# A minibinder against a DUF1440 domain-containing protein

The binder covered a helical, largely hydrophobic surface with charged edges on its target, a DUF1440 domain-containing protein from Gammaproteobacteria. All structures and binding outcomes here were computed, not measured.

Target sequence: MNRYLAGALGGLLATVPMTIAMGRLHKRLPREEQYPLPPREITEDVVERMPVNKPRGDTSLTQLTLAAHFAYGAAAGTLWGALAPKNQRPVAGGMAFGLAVWAASYLGWIPAAKVLRPATQHPARRNLLMLAVHCIWGASTAGWTRLLTEPRTHGFARKANRG

Starting 69-residue binder: DPIDKIYKFLKAFDFVDDDNDEIYFMFKFLYNLIAPYLSPEQKKELSKIVKRQKKLFEKRQKEKKKLKQ

Backbone model:
């Protein structure tokens, strides 16, 4: 599998453990901070801006949030597949990439588009939650990308692809 | 070989029983994505998990409907 497809599928698959962790950690926040996490907040904001106000049910918004989140994970994972040099430590490199994606999103284009306020104005515990799950996502993306490029089971080629 | 690794990852959903509506949708989406590449035995095993997650999801939807009434 080429590195771009492996990265896209890796980022998509990594969104699964990220989403599960988000749900579990969300329940541990103080009640005042248990309003929807940023992916759902973004979806709700975008829907409210639509000229036709269609999706209002919790199930519909959940499906839209998942679709957008998985698409974003696949797109960011494609970037990982494109840019990840060989001989890189996949866990540490993946975690750093996940944190970079978080920063580019919640300190970059999302507040620039006025969808959410910058993460610097978010409660600290919610930021820690989001950082932790982006580390999980990044490590998982790197791990899956390596695994999906390994079908050429020459150990030589496997190491060369991790750089 | 990548299909086998994804199959094993999806089998782990059998141990996920979180009260989270997203679990069913994530599993169903991923199953449908890879199903054309699975053996009949692999499809049989994963379809059992799809059915279990669907039942959990439907149970949660019924409970939410009661709370709104």
């Amino acid at each position: 599998m080429n590195r771009y497809l492996a990265g896209a599928l890796g980022g998509l698959l990594a969104t699964v453990p990220m989403t599960i962790a988000m749900g579990r950690l969300h329940k541990r926040l103080p009640r005042e901070e248990q309003y929807p996490l940023p992916p759902r907040e973004i979806t709700e904001d975008v829907v409210e801006r639509m000229p036709v106000n269609k999706p209002r049910g919790d199930t519909s918004l959940t499906q839209l949030t998942l679709a957008a989140h998985f698409a974003y994970g696949a797109a960011a994972g494609t970037l990982w597949g494109a840019l990840a040099p060989k001989n890189q430590r996949p866990v540490a490199g993946g975690m750093a990439f996940g944190l970079a994606v978080w920063a580019a999103s919640y300190l970059g284009w999302i507040p620039a588009a006025k969808v959410l306020r910058p993460a610097t104005q978010h409660p600290a515990r919610r930021n820690l939650l989001m950082l932790a799950v982006h580390c999980i996502w990044g490590a998982s993306t790197a791990g899956w990308t390596r695994l999906l490029t390994e079908p050429r089971t020459h150990g030589f080629a496997r190491k060369a692809n991790r750089g | 070989d990548p299909i086998d690794k994804i199959y094993k990852f999806l089998k782990a959903f059998d141990f996920v029983d979180d009260d989270n509506d997203e679990i069913y949708f994530m599993f169903k989406f991923l199953y449908n994505l890879i199903a054309p590449y699975l053996s009949p035995e692999q499809k049989k095993e994963l379809s059992k998990i799809v059915k279990r997650q669907k039942k959990l999801f439907e149970k949660r939807q019924k409970e939410k409907k009661k709370l709104k009434q």

Binder helix 1 lay against target Leu13, Val16 and Trp144, the following loop reached target Arg24, and helix 2 covered target Thr62, Leu66 and Phe70. Each step mutated the working design, the best binder up to that point.

## Helices 1 and 2 and their surroundings

When Y37F and K68Q were introduced into the starting design, predicted binding improved. Neither position, in helices 2 and 3 respectively, touched the target steadily before or after. Binder Leu30 gained contact with target Phe70 and binder Glu22 loosened from target Thr19, but the cause of the improvement was unclear. Both mutations entered the working design.

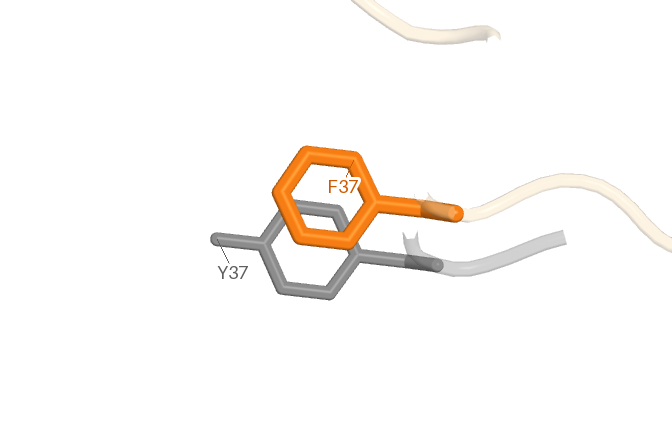
Y37F, with no target residue near enough to draw; close-ups show old side chains in gray, new ones in orange and target residues in blue. Only one of the repeated predictions is pictured each time, with dashes for its possible hydrogen bonds; the text goes by what most predictions agree on, which may be fewer bonds.

The I6M and E22L mutant was classified as strongly affinity-reducing in the prediction. In helix 1, Met6 kept target Leu13 but lost the contact Ile6 had with target Trp144. In helix 2, Leu22 settled against target Thr19, Thr62 and Leu66, which Glu22 had only grazed. Branched isoleucine may have fitted better beside the tryptophan, though either mutation could have been responsible. Neither was kept.

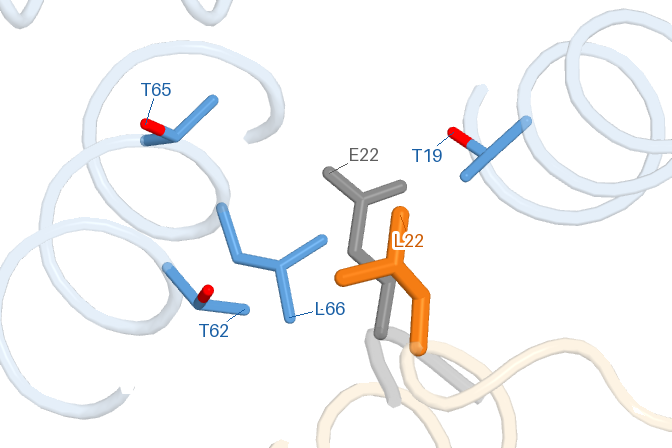
E22L with target Thr19, Thr62, Thr65 and Leu66.

As a result of P2A and N20M, predicted affinity was lost. Position 2 in helix 1 stayed marginal, while loop residue Met20 turned asparagine's light touch into packing with target Thr19, Ile20 and Gly23. However, binder Ile6 left target Trp144, and binder Phe9 and Phe13 left target Pro17, suggesting a net cost along helix 1. The pair was dropped.

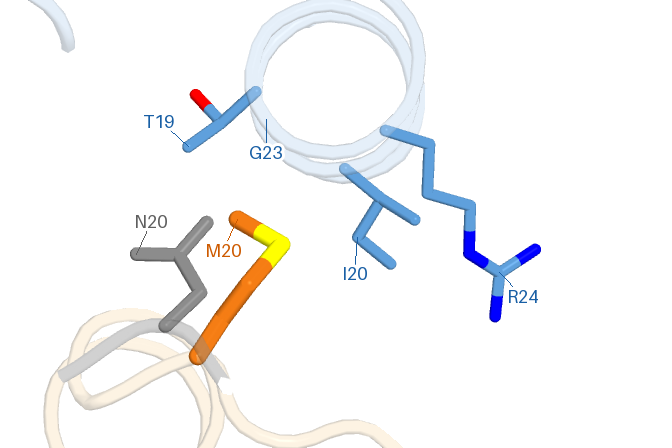
N20M with target Thr19, Ile20, Gly23 and Arg24.

F13Y and I23P were predicted to leave the binder holding the target far less tightly. Tyr13 preserved phenylalanine's helix 1 contacts, but Pro23 gave up target Ile20, and the salt bridge from binder Asp18 to target Arg24 broke. Proline lacks a backbone hydrogen-bond donor and may also have distorted helix 2. The working design stood.

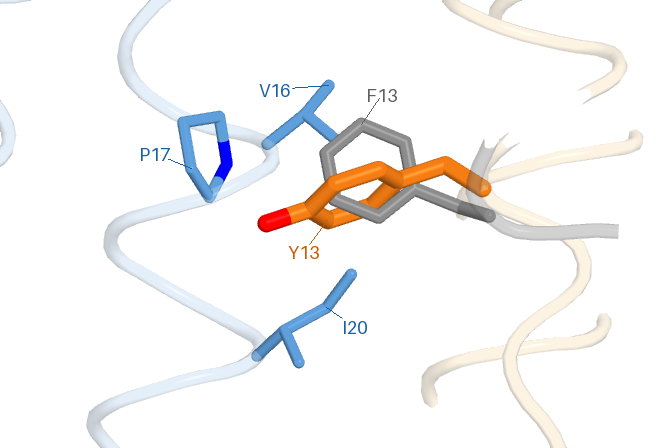
F13Y with target Val16, Pro17 and Ile20.

The computed effect of P2E and F25L on binding was strongly negative, and both were discarded. Glu2 sat more firmly against target Leu148 than proline had, while Leu25 in helix 2 still met target Thr59, Thr62 and Gln63. These contacts did not explain the loss, although leucine may have covered that patch less fully than an aromatic ring.

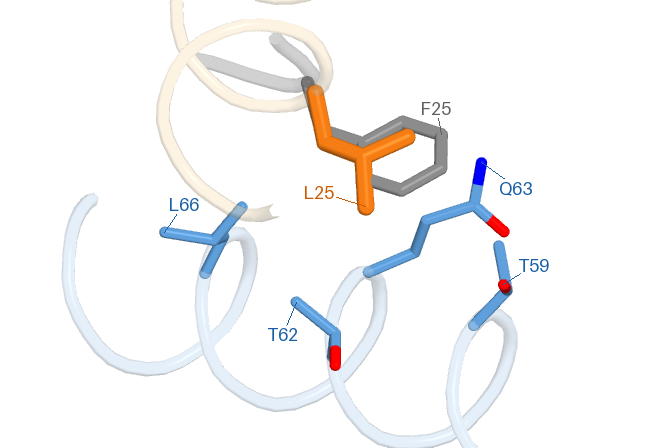
F25L with target Thr59, Thr62, Gln63 and Leu66.

## The loop edge and helix 3

When introduced into this binder, D21P and K43R improved modelled binding. Asp21 had sat near the like-charged target Asp58, whereas Pro21 made no steady contact. Removing that repulsion plausibly helped, and proline is often tolerated at the very start of a helix, here helix 2. Binder Ile6 also gained target Leu9. Position 43 in helix 3 stayed off the interface, but its contribution was not isolated. Both mutations were carried forward.

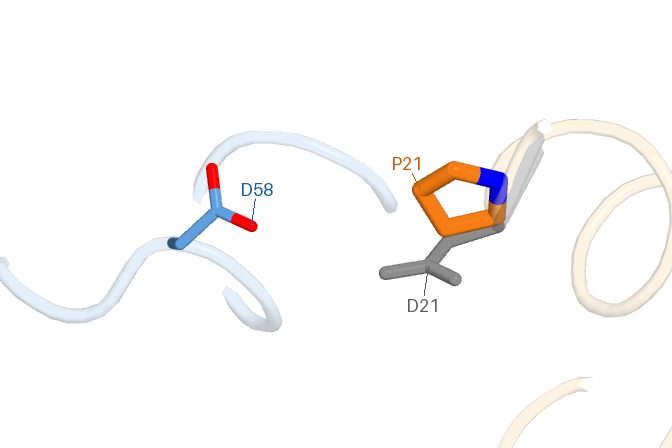
D21P with target Asp58.

When N20M and L67A were added to the new working design, predicted binding declined. Met20 rested on target Gly23, which Asn20 had merely brushed, and position 67 in helix 3 had no lasting contact either way. Asparagine may have suited the loop's shape better. Neither mutation was retained.

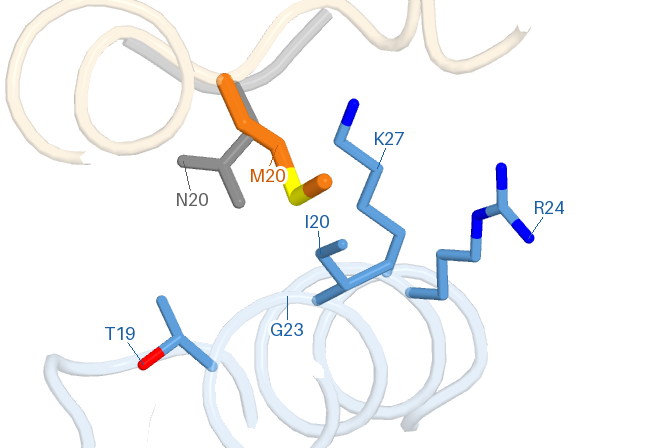
N20M with target Thr19, Ile20, Gly23, Arg24 and Lys27.

S47D with Q68K was classed as sharply reducing predicted affinity and was set aside. Neither helix 3 position engaged the target before or after, and Q68K restored the original lysine. Binder Asp19 exchanged its backbone hydrogen bond to target Lys27 for a salt bridge, and binder Ile6 lost target Leu9. These indirect changes left so large a drop unexplained.

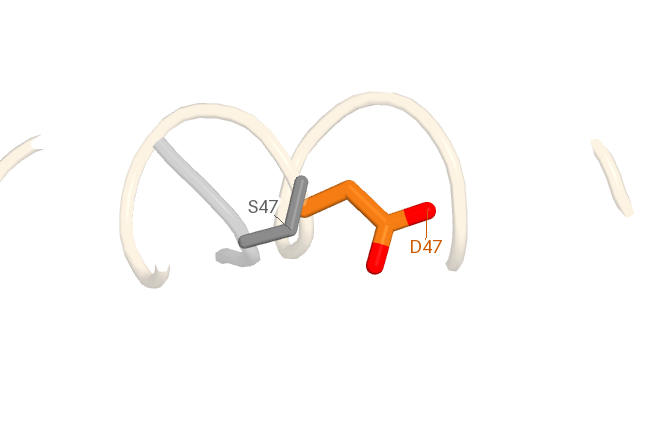
S47D, with no target residue near enough to draw.

## The central patch and the adjoining loop

With F9Y and D18Y, much predicted affinity was lost. In helix 1, Phe9 had spanned target Leu13, Val16, Pro17 and Trp144. Tyr9 hydrogen-bonded to the backbone of target Leu13 but let go of target Val16 and Pro17. In the loop, uncharged Tyr18 lost aspartate's salt bridge and packing with target Arg24. Either loss could have mattered, and the pair was rejected.

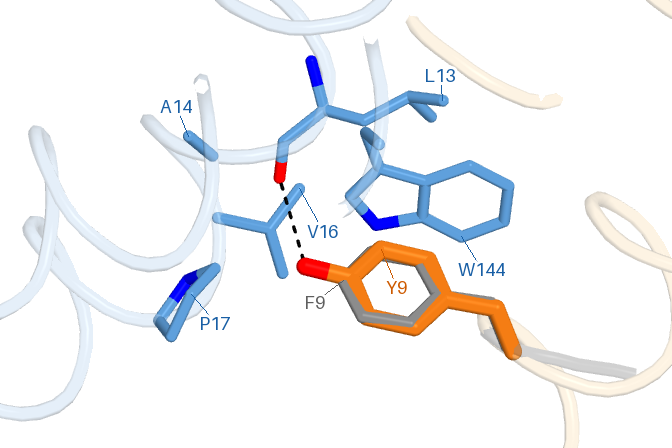
F9Y with target Leu13, Ala14, Val16, Pro17 and Trp144.

F9Y and M26I were expected to leave the binder much less tightly bound. Tyr9 again made its hydrogen bond and lost target Pro17. In helix 2, Ile26 kept target Val16, Thr19 and Phe70 but traded target Ile20 for Leu66. A hydroxyl may have been costly to bury here, and isoleucine lacked methionine's flexible reach. Neither went forward.

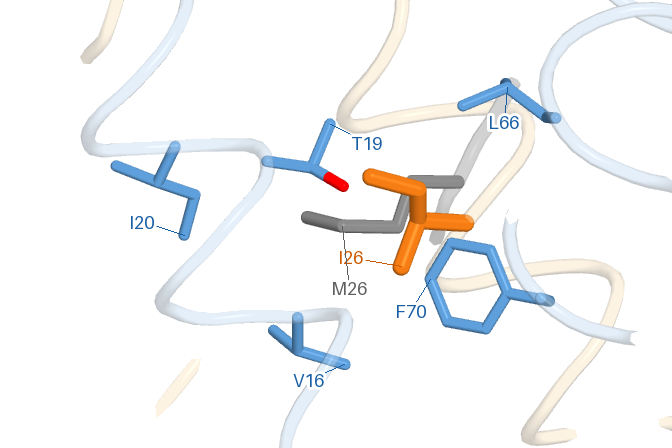
M26I with target Val16, Thr19, Ile20, Leu66 and Phe70.

The effect of V16F and K44E on predicted binding was heavily negative. The binder's loop residue Phe16 pressed against target Ile20, which valine had only skimmed, while position 44 in helix 3 remained out of contact. Binder Phe9 and Phe13 both lost target Pro17, so the added bulk may have displaced helix 1. The working design was unchanged.

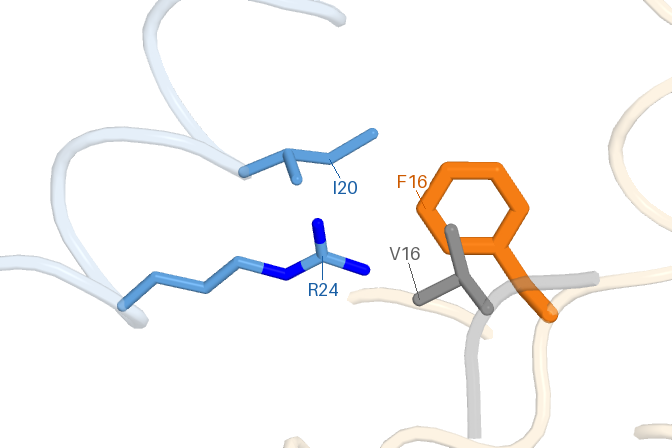
V16F with target Ile20 and Arg24.

Introduced together, F9L and I23A severely impaired predicted binding and were dropped. The mutant could not be placed reliably on the target, so its contacts were unknown. Shrinking both Phe9, which had reached from target Pro17 to Trp144, and Ile23, which had covered target Ile20, presumably removed too much hydrophobic surface.

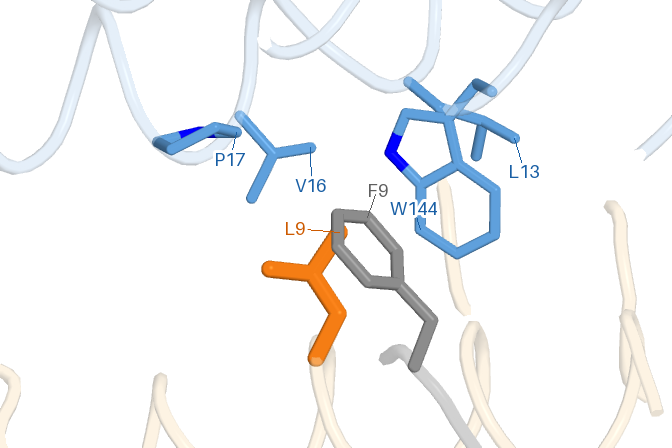
F9L with target Leu13, Val16, Pro17 and Trp144.

## Helix 2 and the rim

When E22R and F29I were made in helix 2, computed binding declined. Arg22 kept glutamate's contact with target Leu66 and added target Thr19 and Thr62, but approached target Arg40, a possible source of repulsion. Ile29 still met target Phe70, as Phe29 had, while binder Ile6 lost target Leu9 and Trp144. This step was not kept.

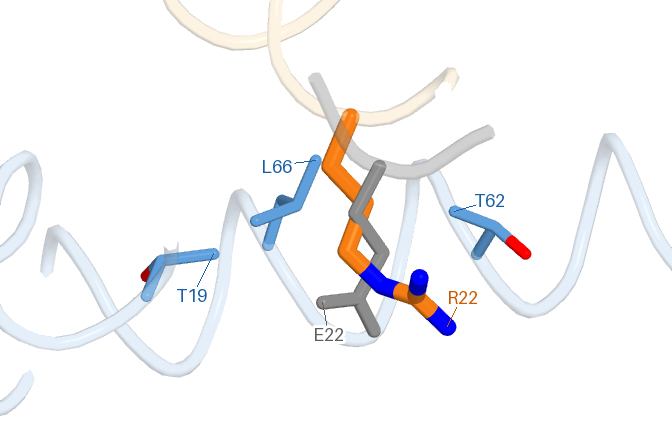
E22R with target Thr19, Thr62 and Leu66.

The L10A and L33V mutant was predicted to be strongly affinity-reducing. Ala10 in helix 1 lost a faint contact with target Val16, while Val33 in helix 2 sat more snugly on target Leu12. Binder Ile23 and Leu30 lost target Ile20 and Phe70, respectively. The original leucines, which were retained, may have supported the binder's own helix packing.

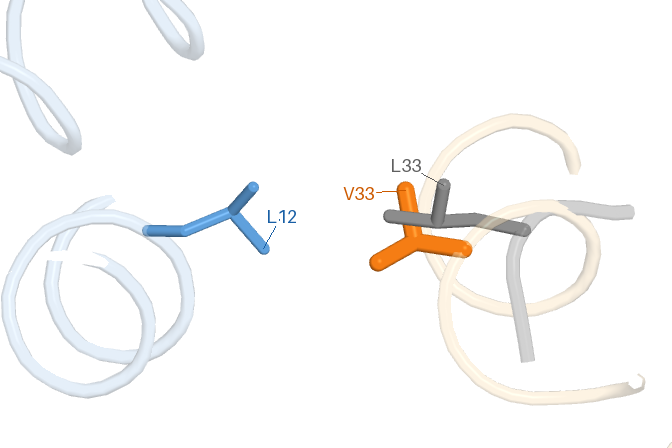
L33V with target Leu12.

As a result of P2S and F15A, modelled affinity fell steeply. Ser2 stayed peripheral, and loop residue Ala15 lost phenylalanine's glancing contact with target Arg24. Binder Lys5, Ile6 and Phe9 lost target Trp144, Leu9 and Pro17, respectively, hinting that one or both original residues helped position helix 1. The mutations were discarded.

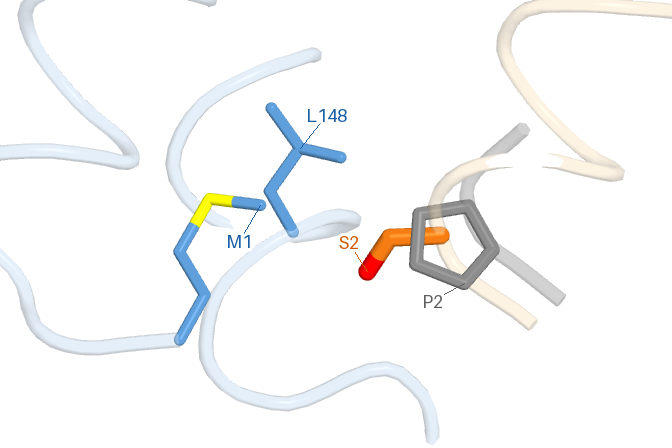
P2S with target Met1 and Leu148.

N20D and F25R were predicted to leave binding far weaker, and neither was adopted. Asp20 remained loosely engaged at the loop, while Arg25 kept target Thr62 but lost target Thr59 and Gln63. A flexible, charged chain seemed a poor substitute for the flat ring, even against these polar residues.

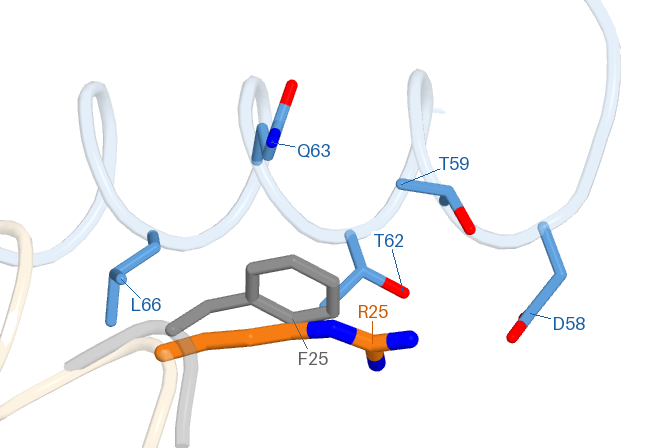
F25R with target Asp58, Thr59, Thr62, Gln63 and Leu66.

## The face of helix 1 and its neighbors

The predicted effect of K5V and E22V was strongly negative. In helix 1, Lys5 had lain against target Trp144 and Leu147, probably through its long hydrocarbon stem. The binder shifted, and the shorter Val5 met target Leu9 and Leu148 instead. Val22 kept target Leu66, but binder Ile6 lost target Leu13 and Trp144. The working design stood.

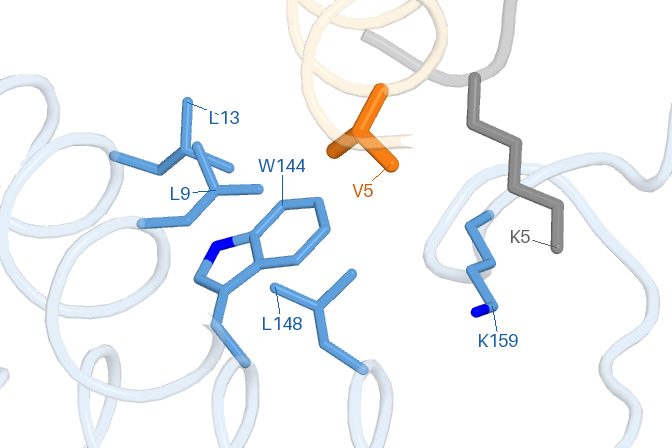
K5V, with the old binder overlaid on the new pose, beside target Leu9, Leu13, Trp144, Leu148 and Lys159.

When introduced into this binder, I6L and F9Y greatly impaired computed binding. Leu6 lost isoleucine's contact with target Leu9, and Tyr9 again gained its hydrogen bond while losing target Pro17. Binder Phe13 also left target Pro17 and Ile20. Even conservative changes appeared to unsettle this face, and both were rejected.

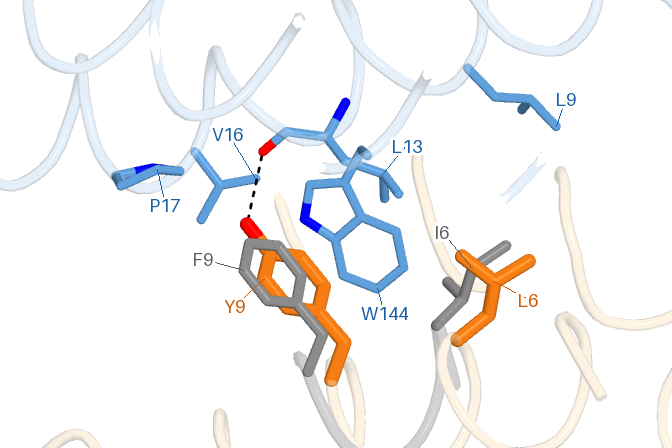
F9Y and I6L with target Leu9, Leu13, Val16, Pro17 and Trp144.

When F13L and L30M were introduced, predicted binding declined. The binder's smaller Leu13 held target Ile20 but no longer reached target Val16 or Pro17. In helix 2, Met30 met target Leu12 and Val16 instead of Phe70. Hydrophobicity alone seemed insufficient without matching shape, and the pair was dropped.

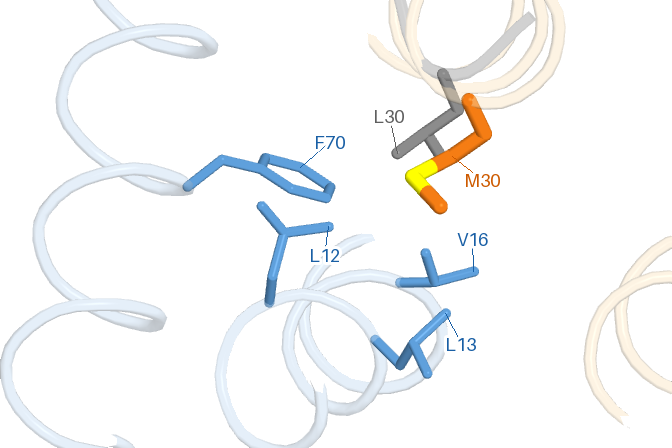
L30M with target Leu12, Leu13, Val16 and Phe70.

## The whole interface

The best design by prediction carried D21P, Y37F, K43R and K68Q: DPIDKIYKFLKAFDFVDDDNPEIYFMFKFLYNLIAPFLSPEQRKELSKIVKRQKKLFEKRQKEKKKLQQ

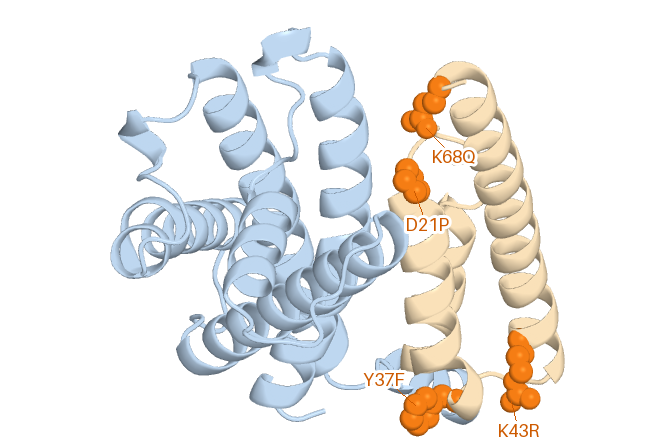
The final complex, with the target pale blue, the binder pale orange and the side chains changed by D21P, Y37F, K43R and K68Q as orange spheres.

None of the retained mutations made steady target contact. Because mutations came in pairs, preferences at single positions remained inferences.

On binder helix 1, the predictions favored long Lys5 and branched Ile6 against target Trp144, with the nonpolar rings of Phe9 and Phe13 over target Val16 and Pro17. On helix 2, they favored hydrophobic Ile23 on target Ile20, aromatic Phe25 across target Thr59, Thr62 and Gln63, and flexible Met26 with Phe29 and Leu30 around target Phe70. At the edge, they favored an acid at binder position 18 for target Arg24, but none at position 21 near target Asp58.

The predictions argued against tyrosine at binder position 9, bulkier loop residues at 16 and 20, positive charge near target Arg40, and trimming large hydrophobic side chains, even those that scarcely reached the target. New contacts elsewhere did not appear to compensate for loosening helix 1.